Researcher: The target is a DM2 domain-containing protein from Spermatophyta, possibly a single domain of it.

Target sequence: MSRVFGGCRVLMAAAKAEAASPAPEKMKSGLLKPQSISPALKKFVGVPEISRNEAVKKIWEHIKLNQLQDPANKRQIHCDDKLKSILDGRDKVGMFEISGLLASHFPKRK

Starting minibinder: EEEEEEEERRERFYAIFENALYYPEMEENNEDILRLVRRLRRRLRIYFYRGELSPRQIFELLKAEVKRERGPAAYELLNILRDAYEYFLRQQQ

Predicted starting complex, target first:
């Protein structure tokens, strides 16, 4: 079963100059689509809407800028006050936990 | 209903892996890592948006991309992919 609208291939044959994105439906699923966000995340990213992927990028930029990775284990993040405000108040998080902790700041899907 | 649960599972996989690829990008140490990470990020999106690939299938394809490279950057990235997939499996509900 596919949520992809295959009609793009027919249009590509007729309008070759338009480069085809093979997955427009997935772009609309919310991971890459800007969505409204919680007040805490809005304060952190500075914009009223952001995609989940872009929010994760902003978090990593913050981590790098402020050198929040544990030097002995760079997969461990020591949260400053700004990160605690969006990562459930955690003092430390593993790098893989970031996306799951961030999900509560976005509208529920389904 | 089964399709919605599978798509939600695929979205969690994508979110975990997209996030994990920022770790090597933030290492600051070489263009070889950045080039490989950018290629993996592009491949992840392609494989995810094809719609028919399971998380396991995507993981195996990404590992194959990394295994074609040699050197310390490839080894670390392969470990990151393996650890991300293990984390994904532990988070399934």
């Amino acid at each position: 079963m596919s949520r992809v609208f295959g009609g793009c291939r027919v249009l590509m044959a007729a309008a070759k100059a338009e480069a085809a994105s093979p997955a427009p439906e997935k772009m609309k699923s919310g991971l890459l689509k800007p969505q409204s966000i919680s007040p805490a995340l809005k304060k952190f990213v500075g914009v009223p809407e952001i995609s989940r992927n872009e929010a994760v990028k902003k978090i990593w930029e913050h981590i790098k800028l402020n050198q929040l990775q544990d030097p002995a284990n760079k997969r461990q993040i020591h949260c400053d006050d700004k990160l605690k405000s969006i990562l459930d108040g955690r003092d430390k998080v593993g790098m893989f936990e970031i996306s799951g902790l961030l999900a509560s700041h976005f509208p529920k899907r389904k | 209903e089964e399709e919605e649960e599978e798509e939600e599972r695929r979205e969690r996989f994508y979110a975990i892996f997209e996030n994990a690829l920022y770790y090597p990008e933030m290492e600051e140490n070489n263009e070889d890592i950045l080039r490989l990470v950018r290629r993996l990020r592009r491949r992840l999106r392609i494989y995810f948006y094809r719609g028919e690939l399971s998380p396991r299938q995507i993981f195996e394809l990404l590992k194959a991309e990394v295994k074609r490279e040699r050197g310390p950057a490839a080894y670390e990235l392969l470990n990151i992919l393996r650890d991300a997939y293990e984390y994904f499996l532990r988070q399934q509900q």

Modeller: All structures and binding effects here are predictions from modelled interfaces, not measurements.

Researcher: What does p.Asn19Val + p.Asn79Asp + p.Ala84Ser do to the binder?

Modeller: Predicted binding is reduced. Asn19, in helix 1, hydrogen-bonds to target Trp60 and the backbone of target Met95. Valine has no polar side-chain atoms and keeps only a backbone bond to that tryptophan, a plausible cost. In helix 4, Ser84 still meets target Phe96, and position 79 stays marginal.

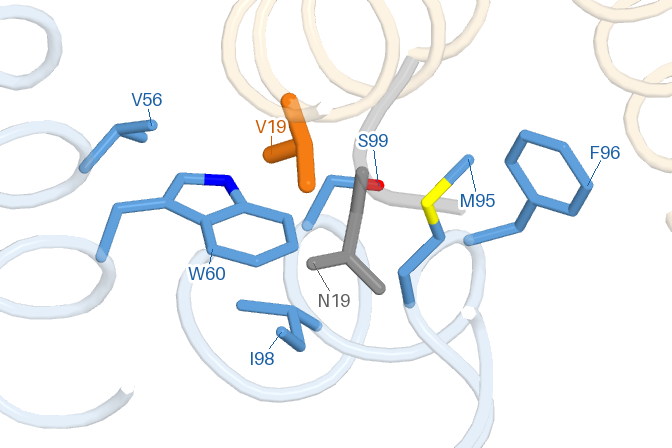
Close-up of p.Asn19Val near target Val56, Trp60 and Met95, with the old side chain gray, the new one orange and target residues blue. The close-ups each come from a single predicted structure, whose polar contacts are dashed; the text follows the consensus of the predictions, so the two can differ.

Researcher: And p.Glu28Met + p.Phe48Met + p.Asp83Pro?

Modeller: Computed binding goes down. Pro83 gives up aspartate's salt bridge to target Arg75, and proline may also strain helix 4. Met28, in a loop, loses target Lys64, while Met48, in helix 2, loses target Leu31. Any of these could contribute.

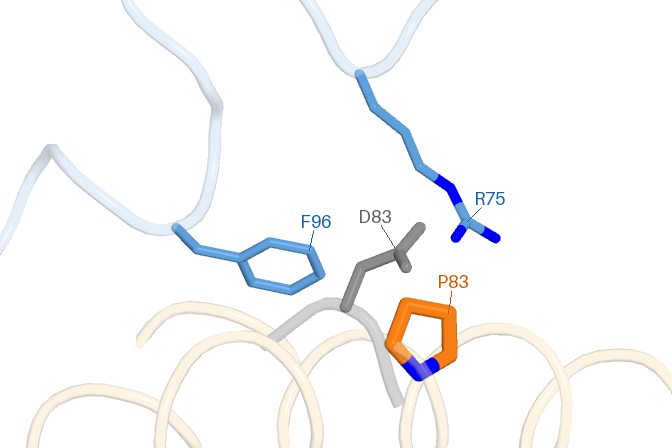
Position 83 in p.Asp83Pro, with target Arg75 and Phe96.

Researcher: How does p.Tyr23Phe + p.Glu52Asp + p.Ala84Leu fare?

Modeller: It is predicted to be strongly deleterious. Without its hydroxyl, residue 23 in helix 1 keeps target Trp60 and Met95 but loses target Lys74 and Arg75. Leu84 puts more bulk against target Phe96, and binder Asn19 loses its bond to target Trp60. Loop position 52 makes no lasting contact either way.

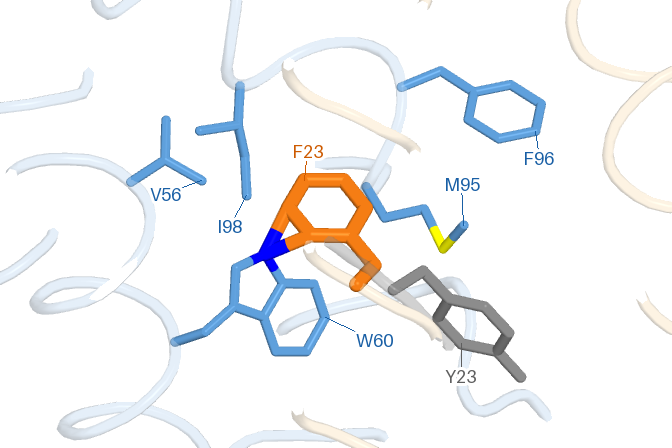
The p.Tyr23Phe site near target Trp60 and Met95, with the old binder overlaid on the new pose.

Researcher: What about p.Asn19Phe + p.Ala20Trp + p.Glu28Trp?

Modeller: Predicted binding is sharply reduced. Phe19 reaches target Ile98 but drops the hydrogen bond to target Met95. Trp20 touches target Phe96, as alanine already does, and Trp28 loses target Lys64. The added aromatic surface apparently cannot offset the lost contacts.

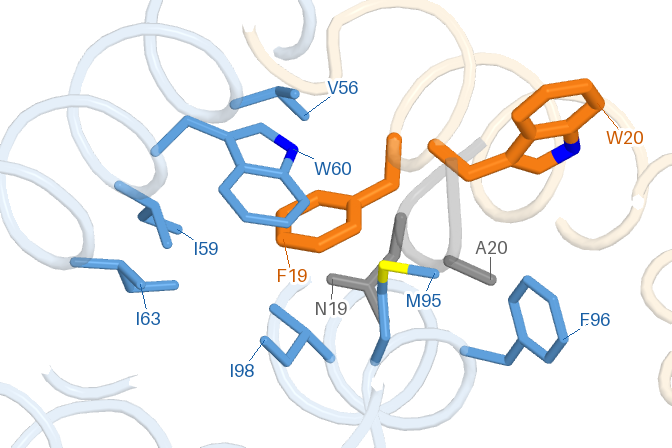
Mutations p.Asn19Phe + p.Ala20Trp beside target Trp60, Met95, Phe96 and Ile98.

Researcher: What happens with p.Glu27Asn + p.Tyr49Leu + p.Arg70Ser?

Modeller: Computed binding goes up, and this becomes the incumbent. Leu49, in helix 2, keeps a hydrophobic contact with target Leu32 while releasing target Met27, and binder Tyr14 now meets that leucine too. Asn27 gives up the salt bridge to target Lys74, and loop position 70 stays off the interface. Better packing around target Leu32 is possible, but the contacts don't settle the cause.

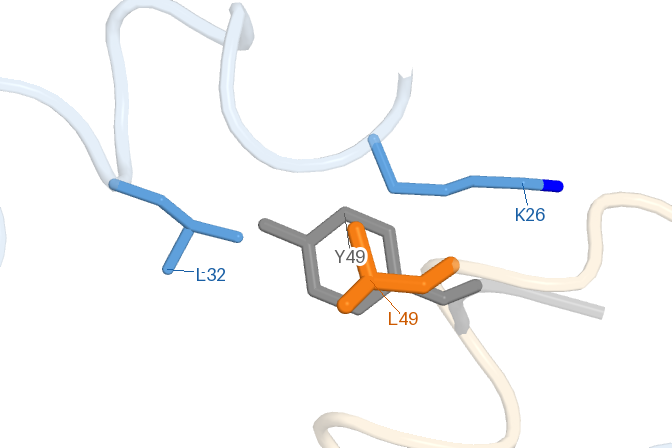
The p.Tyr49Leu site with target Lys26 and Leu32, the old binder superposed on the new pose.

Researcher: On that background, p.Asn19Glu + p.Tyr22Phe + p.Asp83Glu?

Modeller: Predicted binding is greatly reduced, and the pose shifts. Glu19 still bonds to target Trp60 but not to the backbone of target Met95, and its charge may sit poorly among hydrophobic neighbours. Phe22, in helix 1, loses target Val56. Glu83 preserves the salt bridge to target Arg75.

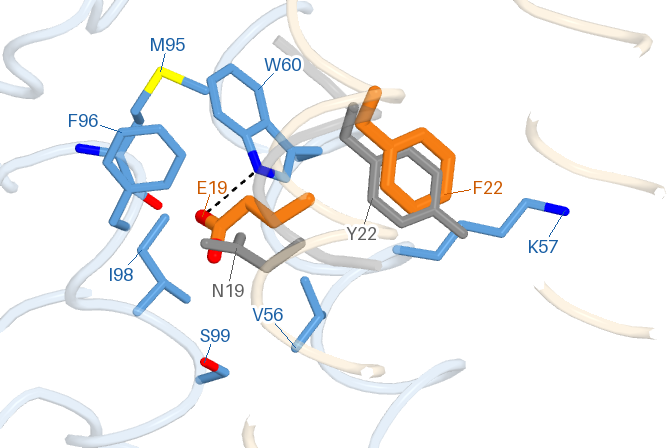
Mutations p.Asn19Glu + p.Tyr22Phe with target Val56, Lys57, Trp60 and Met95.

Researcher: And p.Asn19Met + p.Ala84Met?

Modeller: The pair is predicted to be highly deleterious. Met19 contacts target Val56, Trp60 and Ile98, but again the bond to target Met95 disappears. Met84 lies against target Phe96 while binder Ala20 loses it, suggesting that the longer side chain crowds this spot.

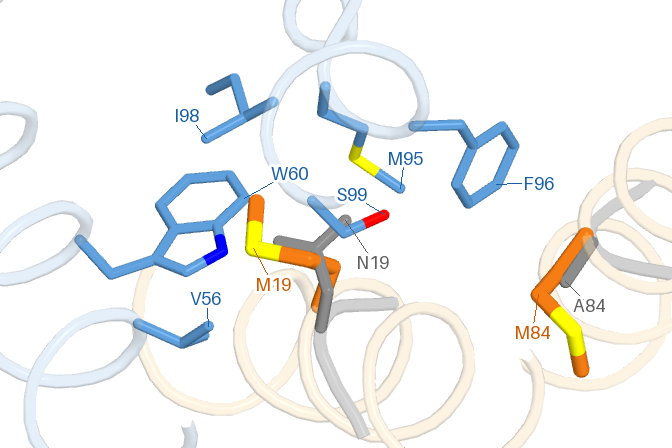
Close-up of p.Asn19Met + p.Ala84Met around target Trp60, Met95 and Phe96.

Researcher: What comes of p.Ala15Trp + p.Arg50Glu?

Modeller: Predicted binding is essentially unchanged, so the incumbent stays. Ala15, in helix 1, only grazes the target, whereas tryptophan spreads over target Leu31, Arg52, Val56, Ser99 and Leu102. Glu50, in helix 2, retains target Ala17. There seems to be room at position 15, but filling it brings no net gain here.

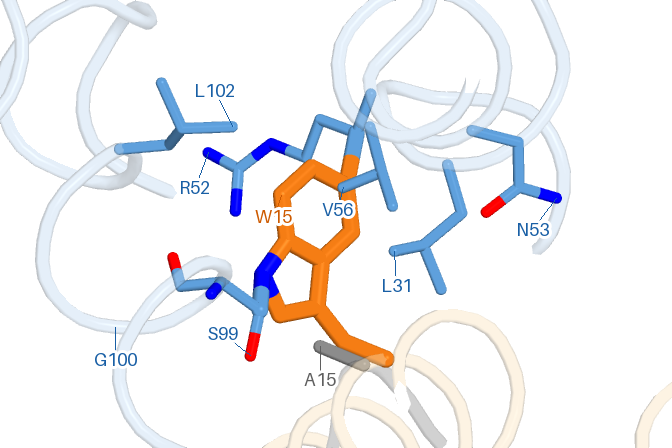
Position 15 in p.Ala15Trp, with target Leu31, Arg52, Val56, Ser99 and Leu102.

Researcher: How about p.Glu7Asp + p.Ala15Ser + p.Arg50Tyr?

Modeller: That is predicted to be neutral. Tyr50 extends from target Ala17 onto target Lys16 and Ala20. In helix 1, the shorter Asp7 loses a faint contact with target Arg109, and Ser15 touches as lightly as alanine. These positions look fairly tolerant.

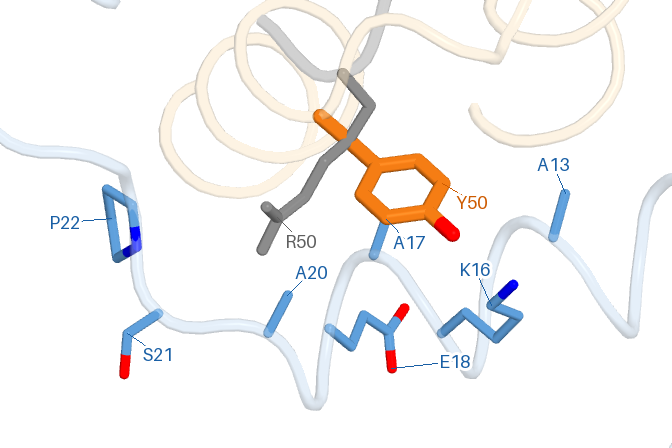
The p.Arg50Tyr site alongside target Lys16, Ala17 and Ala20.

Researcher: And p.Glu7Lys + p.Arg50Glu + p.Ala84Leu?

Modeller: Computed binding goes down steeply, although Glu50 forms a salt bridge with target Lys16. Lys7 loses the faint contact with target Arg109, and Leu84 rests on target Phe96. Since Glu50 also appears in a neutral design and Leu84 in another poor one, bulk at 84 is the likelier cause, though the charge reversal at 7 may contribute.

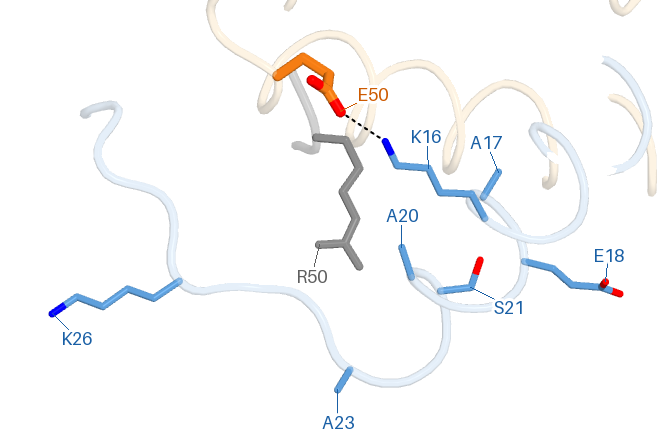
Close-up of p.Arg50Glu near target Lys16 and Ala17.

Researcher: What does p.Phe48Ala + p.Phe88Tyr give?

Modeller: Predicted binding is improved, making this the new incumbent. Phe48 only brushes target Ser29 and Leu31 in the previous incumbent, and alanine stays similarly light. Binder Glu11 and Tyr14 move from target Leu31 to Ser29, and Glu11 gains a hydrogen bond to the backbone of target Gly30. Removing the ring may let that target loop settle against helix 1. Tyr88, in helix 4, has no stable contact, but an indirect effect remains possible.

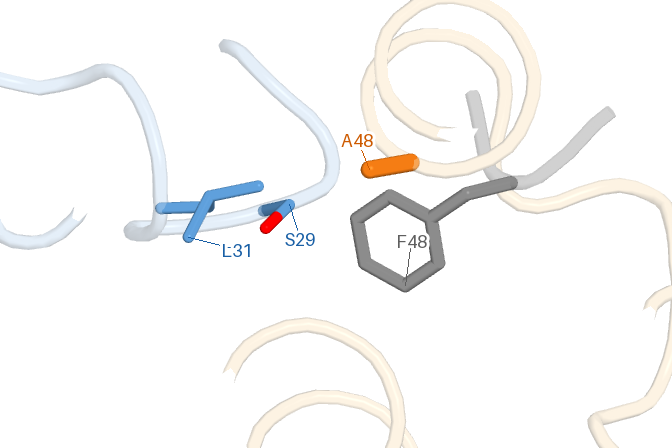
Position 48 in p.Phe48Ala, with target Ser29 and Leu31.

Researcher: From there, p.Glu76His + p.Ala84Gly + p.Tyr87Arg?

Modeller: These helix 4 mutations are predicted to be deleterious. Gly84 lacks alanine's methyl group and nearly loses target Phe96; glycine also tends to destabilize helices. Arg87 still touches that phenylalanine, but without an aromatic ring. His76 adds only a glancing contact with target Arg75.

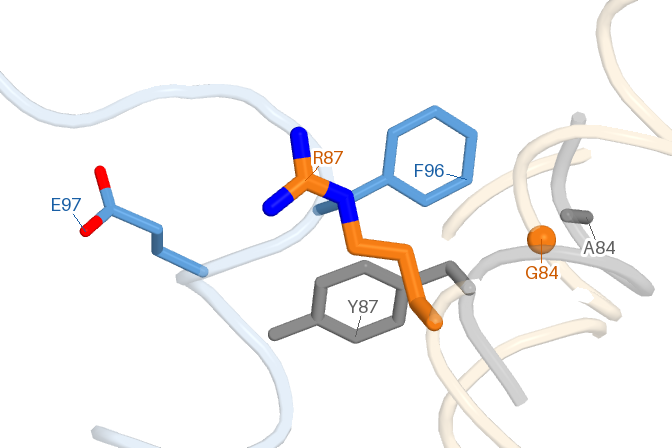
Mutations p.Tyr87Arg + p.Ala84Gly beside target Phe96 and Glu97.

Researcher: What about p.Asn27Ser + p.Leu53Trp + p.Ala84Trp?

Modeller: Computed binding goes down markedly. Ser27 skims target Gln69 and Lys74 just as asparagine does, and loop residue 53 stays clear of the target. Trp84 puts a large ring against target Phe96, which may explain why the pose shifts and binder Glu11 and Tyr14 lose target Ser29.

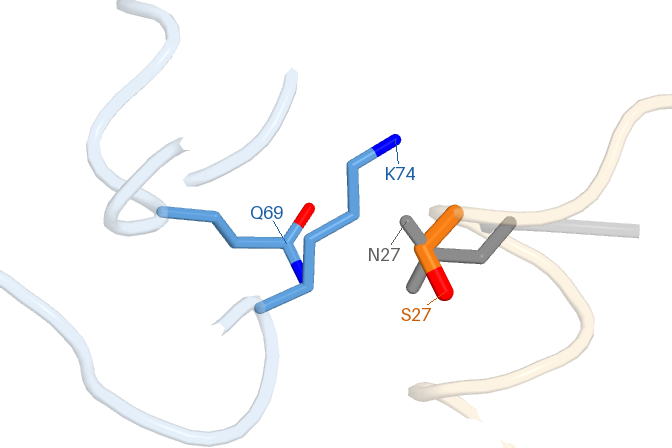
The p.Asn27Ser site with target Gln69 and Lys74.

Researcher: And p.Ile46Arg + p.Tyr47Trp + p.Arg50Ala?

Modeller: Predicted binding is reduced. In the incumbent, Ile46 and Tyr47 lie against target Glu18, and Arg50 hydrogen-bonds to the backbone of target Ala20. None of the replacements holds a contact, so this stretch of helix 2 seems to let go. Binder Glu11 also loses its bonds to target Ser29 and Gly30.

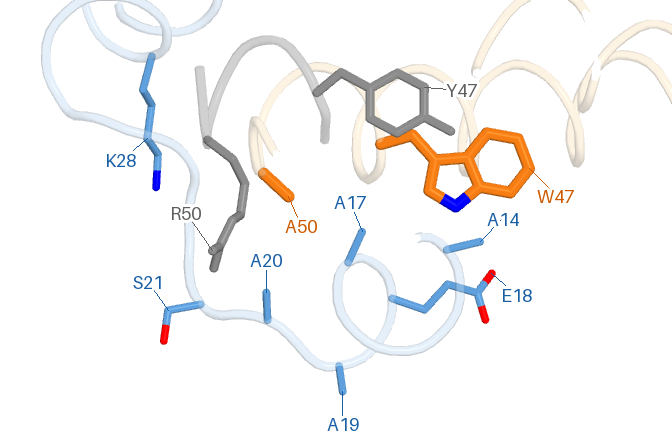
Close-up of p.Arg50Ala + p.Tyr47Trp near target Glu18 and Ala20.

Researcher: How does p.Asn19Phe + p.Asn27Glu do?

Modeller: Predicted binding is much reduced. Glu27 restores the salt bridge to target Lys74, and Phe19 adds target Ile59 and Ile98, but the hydrogen bond to target Met95 is gone. Every replacement of Asn19 loses that bond, which points to its amide, although none is tested alone.

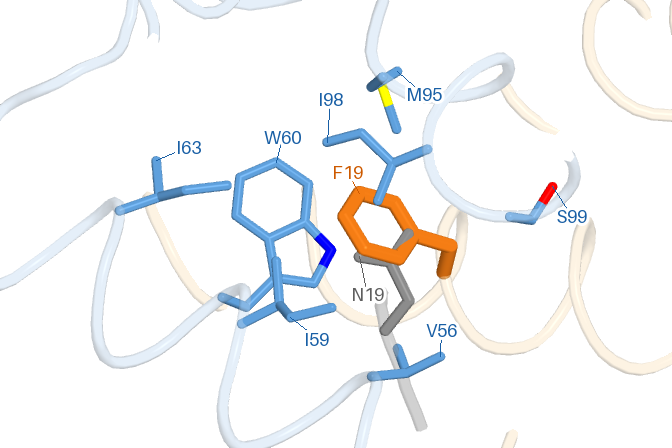
Position 19 in p.Asn19Phe, among target Val56, Ile59, Trp60, Met95 and Ile98.

Researcher: And p.Asn79Gln + p.Ile80Val?

Modeller: Computed binding is about the same. Both helix 4 positions graze target Arg75 before and after, and Val80 adds a light touch on target Met95. Conservative changes at this edge appear tolerated, even though binder Arg43 loses its salt bridge to target Glu18.

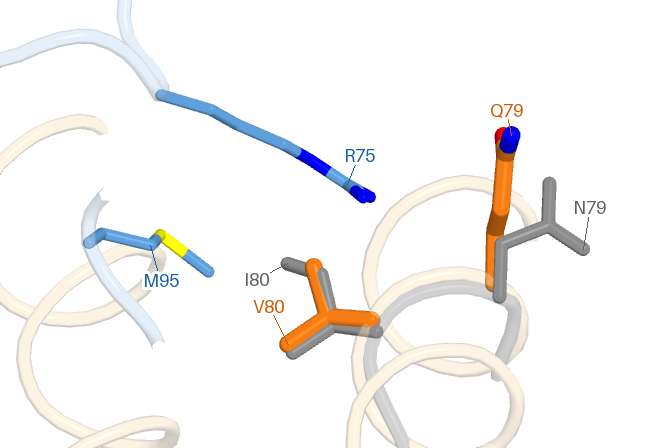
Mutations p.Ile80Val + p.Asn79Gln with target Arg75 and Met95.

Researcher: Which design is best overall?

Modeller: The incumbent, carrying p.Glu27Asn + p.Phe48Ala + p.Tyr49Leu + p.Arg70Ser + p.Phe88Tyr. Its predicted binding is greatly improved over the start, and its interface is modelled with confidence.

Final sequence: EEEEEEEERRERFYAIFENALYYPEMNENNEDILRLVRRLRRRLRIYALRGELSPRQIFELLKAEVKRESGPAAYELLNILRDAYEYYLRQQQ

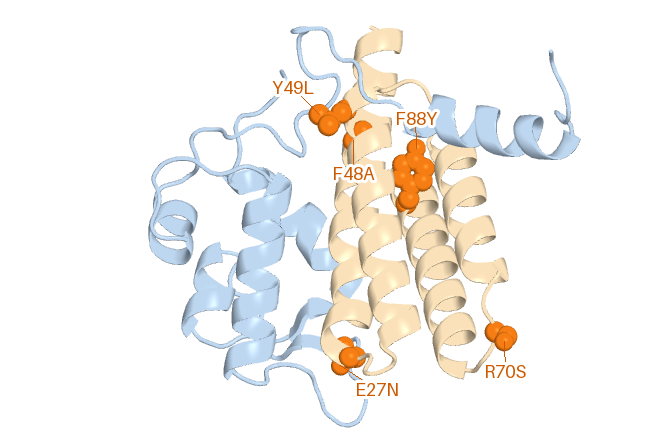
The final complex, with the target pale blue, the binder pale orange and side chains that differ from the start as orange spheres.

Researcher: What does this target want from a binder?

Modeller: The predictions favor a small amide at binder position 19, bonding to target Trp60 and Met95, with Tyr22, Tyr23 and Met26 around that tryptophan. Target Phe96 suits alanines at 20 and 84 and an aromatic ring at 87, while an acid at 83 pairs with target Arg75.

Along helix 2, they favor alanine at 48, leucine at 49 against target Leu32, and keeping Arg43, Ile46 and Tyr47 by target Glu18. Binder Glu11 supplies hydrogen bonds to the target's Ser29–Gly30 loop. Positions 15, 79 and 80 look more permissive.

They argue against replacing Asn19, enlarging or shrinking Ala84, and putting proline at 83, although all these lessons come from combined mutations. Extra contacts alone do not reliably improve predicted binding.